# Mutational analysis of a minibinder against a peptidase M17 N-terminal domain protein

The surface covered by the binder comprised the exposed edge of a β-strand, an adjacent helical face bearing leucines among charged side chains, and the nearby loops. It belonged to a bacterial peptidase M17 leucyl aminopeptidase N-terminal domain-containing protein.

Target sequence: MKILVDTRDPGSIFSEFPVLWCFSDERPLKGMTGLLDWRLDTAISRLLMDGTLGGRWGEKVLICGFDAALPEGFLLVGLGPMGEFDEEKMREAGRLIARTMVNLKKRAVCMALPGSGIPGFDTSVVAEHFLHGLILEARDVEFTPTFLCSGYDVDEALLGFQKTKVSLKAHLQTDIIQVKS

Starting minibinder, 63 residues: MKRRRVVIHISDSITITITVMEEDGKYYVTILFKDDDTGDRYAYFLVFDKDGNLLKFLFFLFL

Structure prediction before any mutation:
């Protein structure tokens, strides 16, 4: 499996099917989800406040509009409470996305790591366990995730991805490709 | 800031919830459809200016 790591401006995410993460108790929304929410006139935050969105574990919402910046729409995935998001949940999130992309017949996806931009989550730990679940669930499918990493997090993300690559090398070939601008 | 909500019962299993919020000369409208028999659930998010022009439209489909 090829894994793309992209450090370019996250504001230009329009080439692949975007996946956003939403914890049930995250206020304000941070990271990539917070950035896109701001561009959507705070639609995600407003629907969380009125209870239309819950951010419950496994909640999957396809969001579409006539906004030219998001011509194909994007997927919002609920992760439940932040305090419950341990290493096992990180692996489960990777399995969940792989399974969801197979069901939606998507071969390419772009996303930030879950918990990105939220204090208290170790980027290398999230990267390691999320990729572990994702690779094992998607091992028999041609699937190319692009991870959007900030310049501050990229070395930690690569460290975590490399740990999973090494741990699985006896069963799976994983190519980690850093996209240069 | 004014918030108004209306719930419309289309049938025993189908409801529509309309929420309107006025903020800074704009109207933020959420329209939520639920069918408790099928589990179908979707929402519209609309933003209007003070003159009633549609500024933004989003559709939320719960999978």
């Amino acid at each position: 499996m090829k894994i793309l790591v992209d450090t370019r401006d996250p504001g230009s995410i329009f080439s692949e099917f975007p996946v956003l993460w939403c914890f049930s108790d995250e206020r304000p929304l941070k990271g990539m989800t917070g950035l896109l929410d701001w561009r959507l006139d705070t639609a995600i935050s407003r629907l969380l406040m009125d209870g239309t969105l819950g951010g419950r574990w496994g909640e999957k919402v396809l969001i579409c509009g006539f906004d030219a910046a998001l011509p194909e729409g994007f997927l919002l995935v609920g992760l439940g409470p932040m305090g419950e998001f341990d290493e096992e949940k990180m692996r489960e999130a990777g399995r969940l996305i792989a399974r969801t992309m197979v069901n939606l017949k998507k071969r390419a996806v772009c996303m930030a790591l879950p918990g990105s931009g939220i204090p208290g989550f170790d980027t290398s730990v999230v990267a390691e366990h999320f990729l572990h679940g994702l690779i094992l669930e998607a091992r028999d499918v041609e699937f190319t995730p692009t991870f959007l990493c900030s310049g501050y997090d990229v070395d930690e993300a690569l460290l975590g991805f490399q740990k999973t690559k090494v741990s699985l090398k006896a069963h799976l070939q994983t190519d980690i490709i850093q996209v240069k601008s | 800031m004014k918030r108004r909500r209306v719930v419309i019962h289309i049938s025993d299993s189908i409801t529509i919830t309309i929420t309107v919020m006025e903020e800074d000369g704009k109207y933020y409208v959420t329209i939520l459809f639920k069918d408790d028999d099928t589990g179908d659930r979707y929402a519209y998010f609309l933003v209007f200016d003070k003159d009633g022009n549609l500024l933004k439209f989003l559709f939320f489909l719960f999978l």

All structures and outcomes were computational predictions, and none was confirmed by experiment. Each design was compared with its parent sequence, the best found up to that point. Residues are the binder's unless assigned to the target.

In the starting model, the binder's fifth strand and tail paired with the target strand, with Phe59, Leu61 and Leu63 forming backbone hydrogen bonds to target Cys64, Leu62 and Lys60, respectively. On the helical face, Tyr28 and Phe45 lay against target Arg46, which formed a salt bridge with binder Glu23.

## Design 1: R5N and L63N

For R5N with L63N, the predicted outcome was a large loss of affinity. The terminal Leu63 had rested against target Lys60 and Leu104. Asparagine kept the backbone bond and the contact with target Lys60 but lost target Leu104, plausibly because an amide is a poor partner for leucine. On strand 1, Asn5 gave up only a marginal contact with target Asp50.

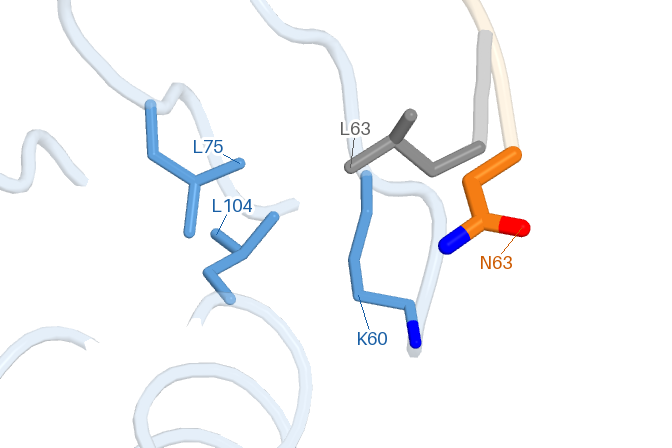
L63N, with the old side chain in gray, the new one in orange, and target Lys60, Leu75 and Leu104 in blue. These views use one predicted model apiece and draw its polar contacts as dashes; the text counts only contacts that most of the models share.

## Design 2: R5K and E23D

Given R5K and E23D, the variant was expected to bind about as well as the parent sequence, which was retained. On strand 2, the shorter Asp23 preserved the salt bridge to target Arg46. Lys5 lost the marginal contact with target Asp50 at no evident cost, which suggested that position 63 had mattered more in design 1.

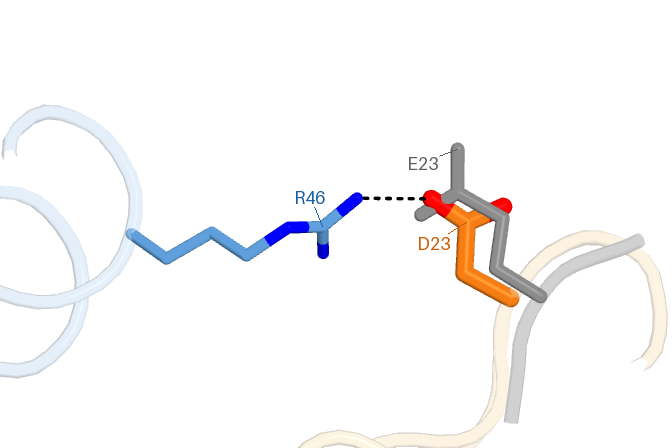
E23D beside target Arg46.

## Design 3: L58N and L61M

After L58N and L61M, both on strand 5, modelled binding was reduced. Leu58 had packed against target Leu40, whereas asparagine only grazed that residue and its surroundings. Met61 kept the backbone bond to target Leu62 and added packing there. The loss of hydrophobic contact at position 58 was a plausible cause, although the mutations were not separated.

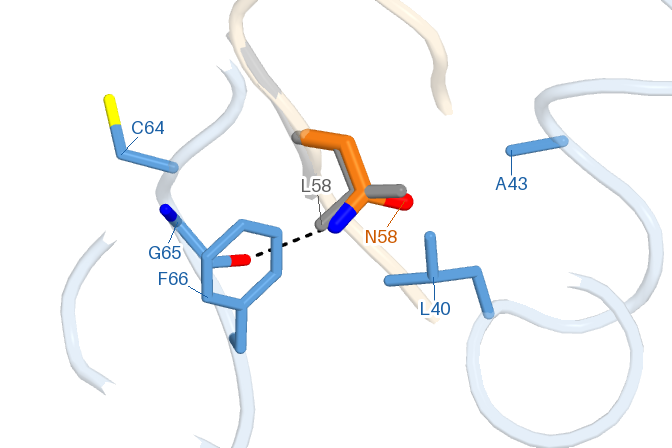
L58N among target Leu40, Ala43, Cys64, Gly65 and Phe66.

## Design 4: L58R and F59Q

For L58R with F59Q, the prediction was a loss of affinity. Arg58 still reached target Leu40, and added contact with target Gly65 and a salt bridge to target Asp67. Gln59 kept the backbone bond to target Cys64, while binder Lys56 slipped off target Leu40. The new ion pair apparently did not compensate for making this stretch of the pairing strand more polar.

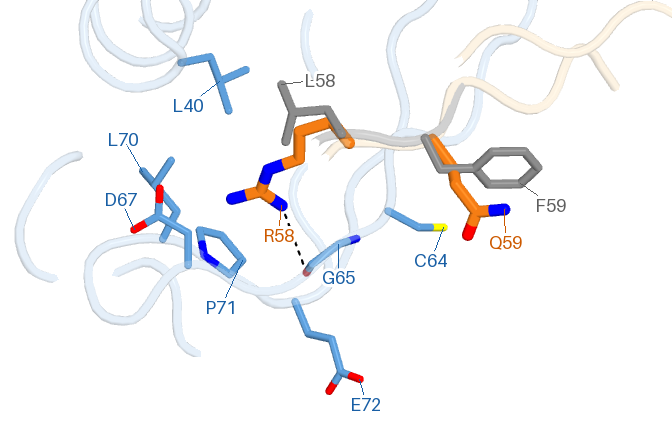
L58R and F59Q with nearby target residues, including Leu40, Cys64, Gly65 and Asp67.

## Design 5: D24G and F60V

With D24G and F60V, the variant was expected to surpass the parent sequence in binding, and both mutations were carried forward. Loop position 24 made no stable target contact in either form. On strand 5, Val60 kept phenylalanine's contacts with target Val61 and Ile63 but no longer reached target Leu47 or Leu53, while binder Leu58 gained target Ile63.

The contacts alone did not explain the gain. A small β-branched residue may have seated the strand better, or glycine may have eased the loop.

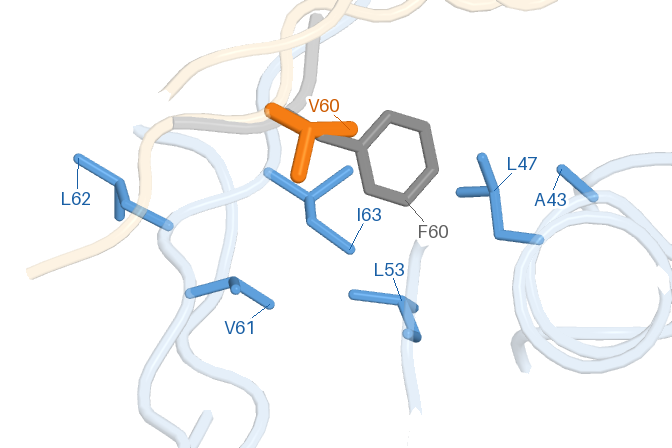
F60V with nearby target residues, including Leu47, Leu53, Val61 and Ile63.

## Design 6: A43E and L61V

Following A43E and L61V, computed binding was greatly reduced. Ala43, on strand 4, had only brushed target Thr52. Glutamate packed against that threonine and hydrogen-bonded to it, but brought a negative charge close to target Asp50, which lost its hydrogen bonds with binder Arg5 and Thr30. Val61 kept the backbone bond to target Leu62. Repulsion was the more visible explanation, though a cost from valine could not be excluded.

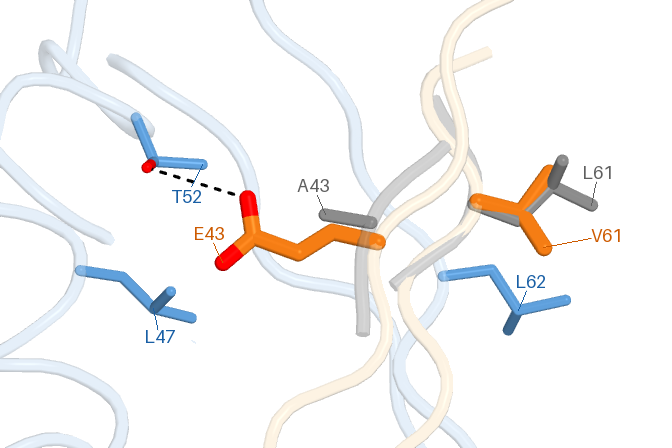
L61V and A43E with target Leu47, Thr52 and Leu62.

## Design 7: K56R and F59L

For K56R with F59L, the predicted outcome was a gain of affinity, and this design became the parent sequence. On strand 5, Lys56 had lain against target Leu40 and Asp41. Arginine kept the leucine contact, formed a salt bridge with the aspartate and hydrogen-bonded to the backbone of target Arg39. Leu59 maintained the backbone pairing with target Cys64, and Met21 gained contact with target Arg46. The ability of a guanidinium group to engage several acceptors at once probably contributed.

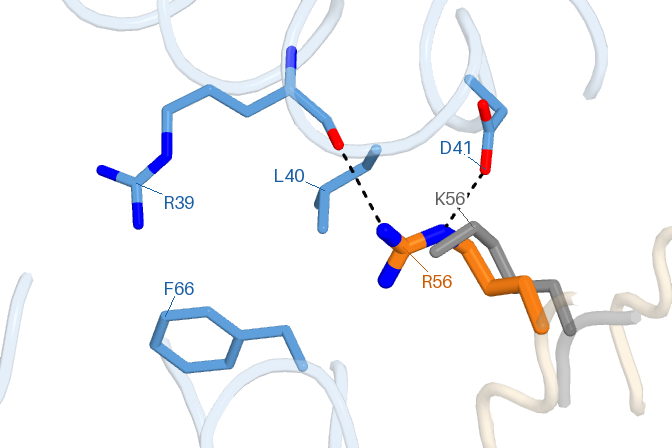
K56R with target Arg39, Leu40, Asp41 and Phe66.

## Design 8: M1D and L58M

Given M1D and L58M, the variant was expected to fall short of the parent sequence in binding. At the N terminus, Asp1 lost methionine's contact with target Met49, and binder Met21 also left the helix. Met58 touched target Ala43 in place of target Ile63, Gly65 and Phe66. Either mutation could have been responsible, but hydrophobicity alone may not have been enough at position 58.

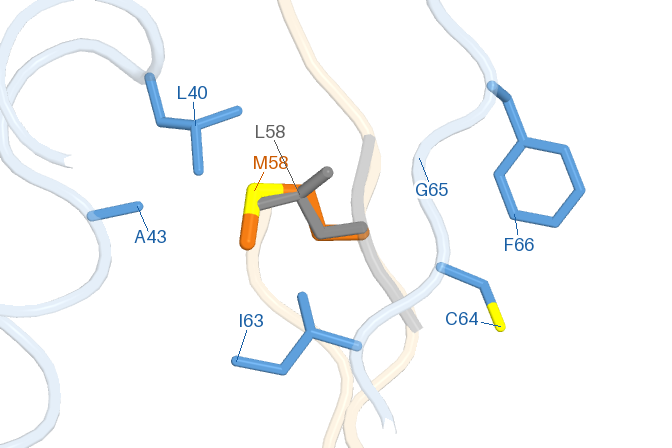
L58M with nearby target residues, including Ala43, Ile63, Gly65 and Phe66.

## Design 9: R41H and R56H

After R41H and R56H, predicted binding was weaker. On strand 4, His41 removed a close approach of like charges at target Arg56, but also a salt bridge to target Glu59. Binder His56 contacted target Leu40 and Asp41 and hydrogen-bonded to target Asp67, yet lacked arginine's salt bridge and its bond to target Arg39. The shorter, largely neutral histidine seemed a poor replacement at one or both sites.

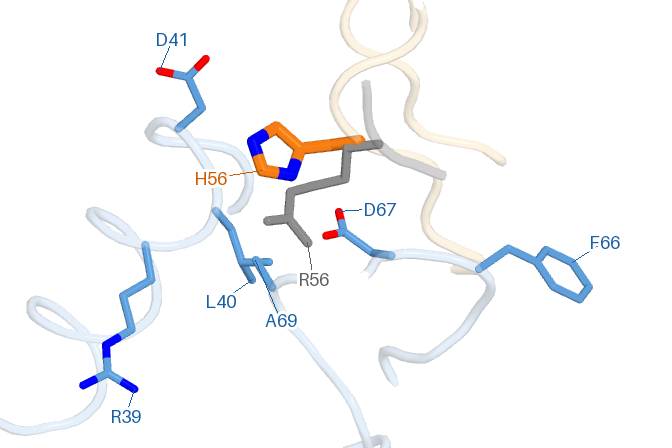
R56H with nearby target residues, including Arg39, Leu40, Asp41 and Asp67.

## Design 10: Y28D and L61F

For Y28D with L61F, a loss of affinity was predicted. On strand 3, Asp28 stayed against target Arg46 and formed a salt bridge with it, but binder Glu23 and Met21 lost their contacts with that arginine. Phe61 kept leucine's interactions and added target Cys64. The new acid may simply have displaced an existing ion pair while sacrificing an aromatic surface.

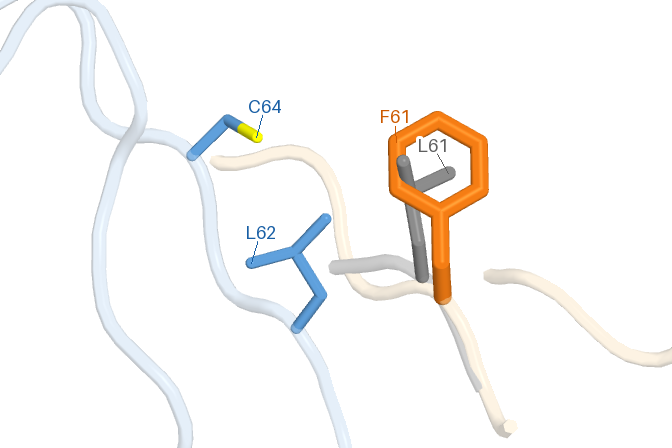
L61F beside target Leu62 and Cys64.

## Design 11: E23R and L61Q

With E23R and L61Q, the variant was expected to bind less well than the parent sequence. Arg23 replaced the salt bridge to target Arg46 with a pair of neighbouring positive charges. Gln61 held the backbone bond to target Leu62 but no longer packed against it. Both repulsion and lost nonpolar contact were plausible costs.

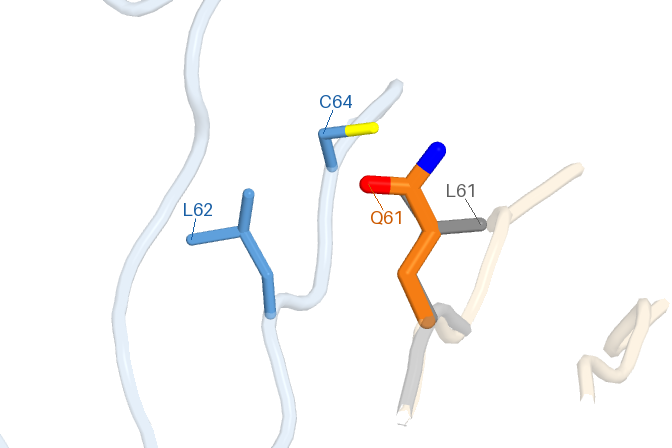
L61Q beside target Leu62 and Cys64.

## Design 12: R56E and F62W

Following R56E and F62W, modelled binding was reduced, and the binder shifted on the target. Glu56 lost all of arginine's contacts with target Arg39, Leu40 and Asp41. On the same strand, Trp62 retained none of phenylalanine's packing with target Thr52, Leu53 and Val61. The glutamate may have been repelled by target Asp41, and the indole may have been too large.

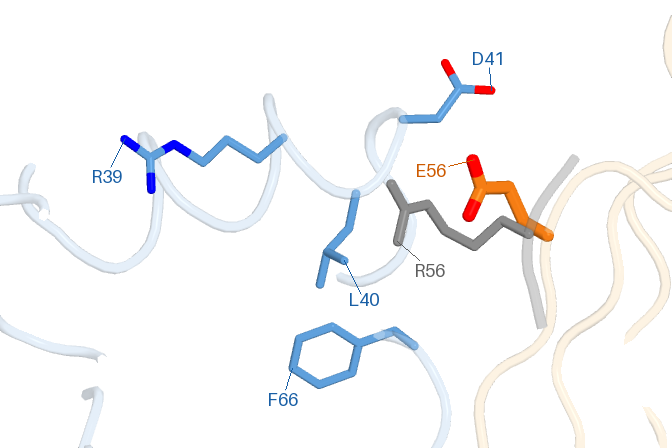
R56E with target Arg39, Leu40, Asp41 and Phe66.

## Design 13: R56K and L63M

For R56K with L63M, the computed outcome was a loss of affinity. Met63 reproduced leucine's contacts with target Lys60 and Leu104. Lys56 lay against target Leu40 and Asp41 but lost the salt bridge and the hydrogen bond to target Arg39. This mirrored design 7 and supported a preference for arginine, although neither comparison isolated it.

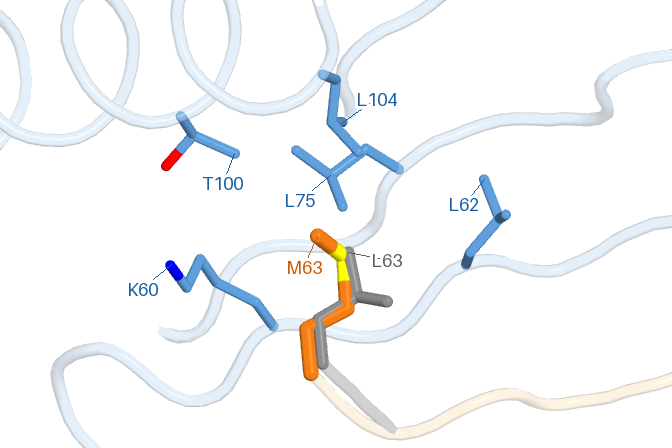
L63M with target Lys60, Leu62, Leu75, Thr100 and Leu104.

## Design 14: R3M and F57K

Given R3M and F57K, the variant was expected to bind better than the parent sequence, and both mutations were kept. On strand 1, Met3 only grazed target Asp50, against which arginine had packed. On strand 5, position 57 made only glancing contact with target Cys64 and Gly65 before and after.

These contacts did not explain the gain, which may have been indirect. Binder Arg56, Leu58 and Val60 gained packing with target Asp41, Leu40 and Val61, respectively, although other contacts were lost.

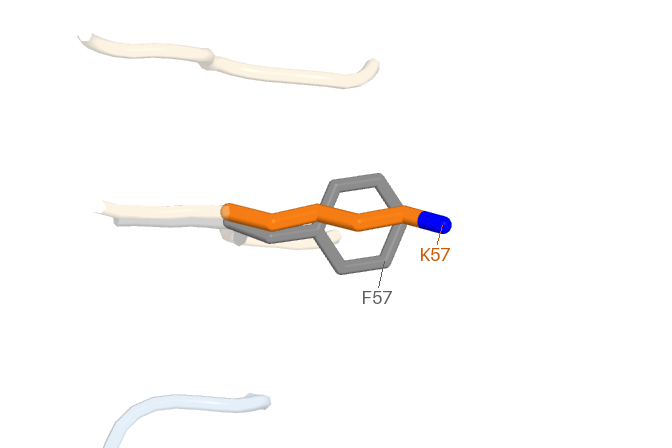
F57K, with no target residue close enough to be drawn.

## Design 15: R41Y and L63H

After R41Y and L63H, predicted binding was reduced. Tyr41 removed the positive charge near target Arg56 and only brushed target Thr52. His63 kept its interactions with target Lys60 but lost target Leu62 and Leu104. As in design 1, a polar terminal side chain appeared ill suited to this nonpolar patch.

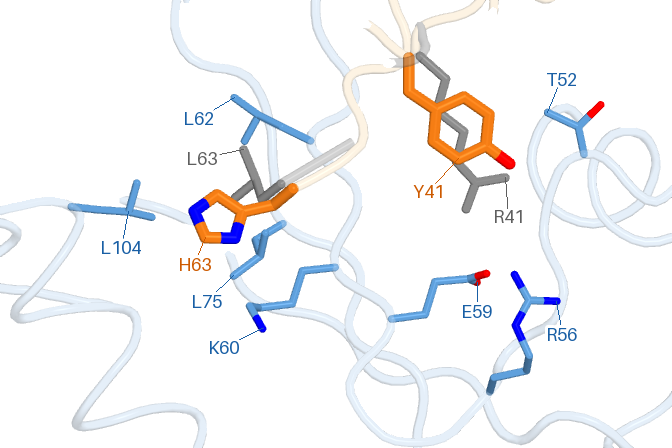
L63H and R41Y with nearby target residues, including Thr52, Arg56, Lys60, Leu62 and Leu104.

## Best design and preferences of the target

Design 14 was the best overall and was predicted to bind far better than the starting sequence, with a confidently modelled interface. It carried R3M, D24G, K56R, F57K, F59L and F60V.

Final sequence: MKMRRVVIHISDSITITITVMEEGGKYYVTILFKDDDTGDRYAYFLVFDKDGNLLRKLLVLFL

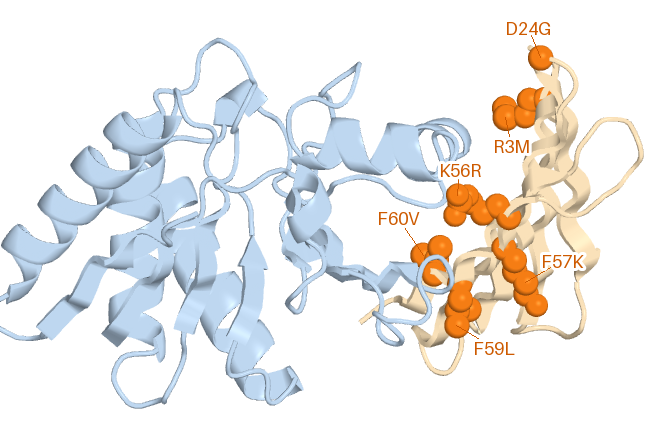
The final complex, with the target in pale blue, the binder in pale orange and side chains that differ from the start as orange spheres.

Because mutations were made in pairs, preferences at single positions remained inferences. The predictions favored a binder strand paired through positions 59, 61 and 63 with the backbone of target Cys64, Leu62 and Lys60. Along it they favored nonpolar side chains of suitable size: leucine at 58 against target Leu40, Ile63 and Phe66, leucines at 59 and 61, a compact valine at 60, phenylalanine at 62 against target Leu53 and Val61, and leucine at 63 reaching target Leu104. Around this core they favored arginine at 56 for target Arg39 and Asp41, and an acid at 23, supported by Met21, Tyr28 and Phe45, for target Arg46.

The predictions disfavored designs with polar side chains at 58 or 63, a replacement for Leu61, or tryptophan at 62, and those that set a positive charge beside target Arg46 or a negative one facing target Asp41 or Asp50.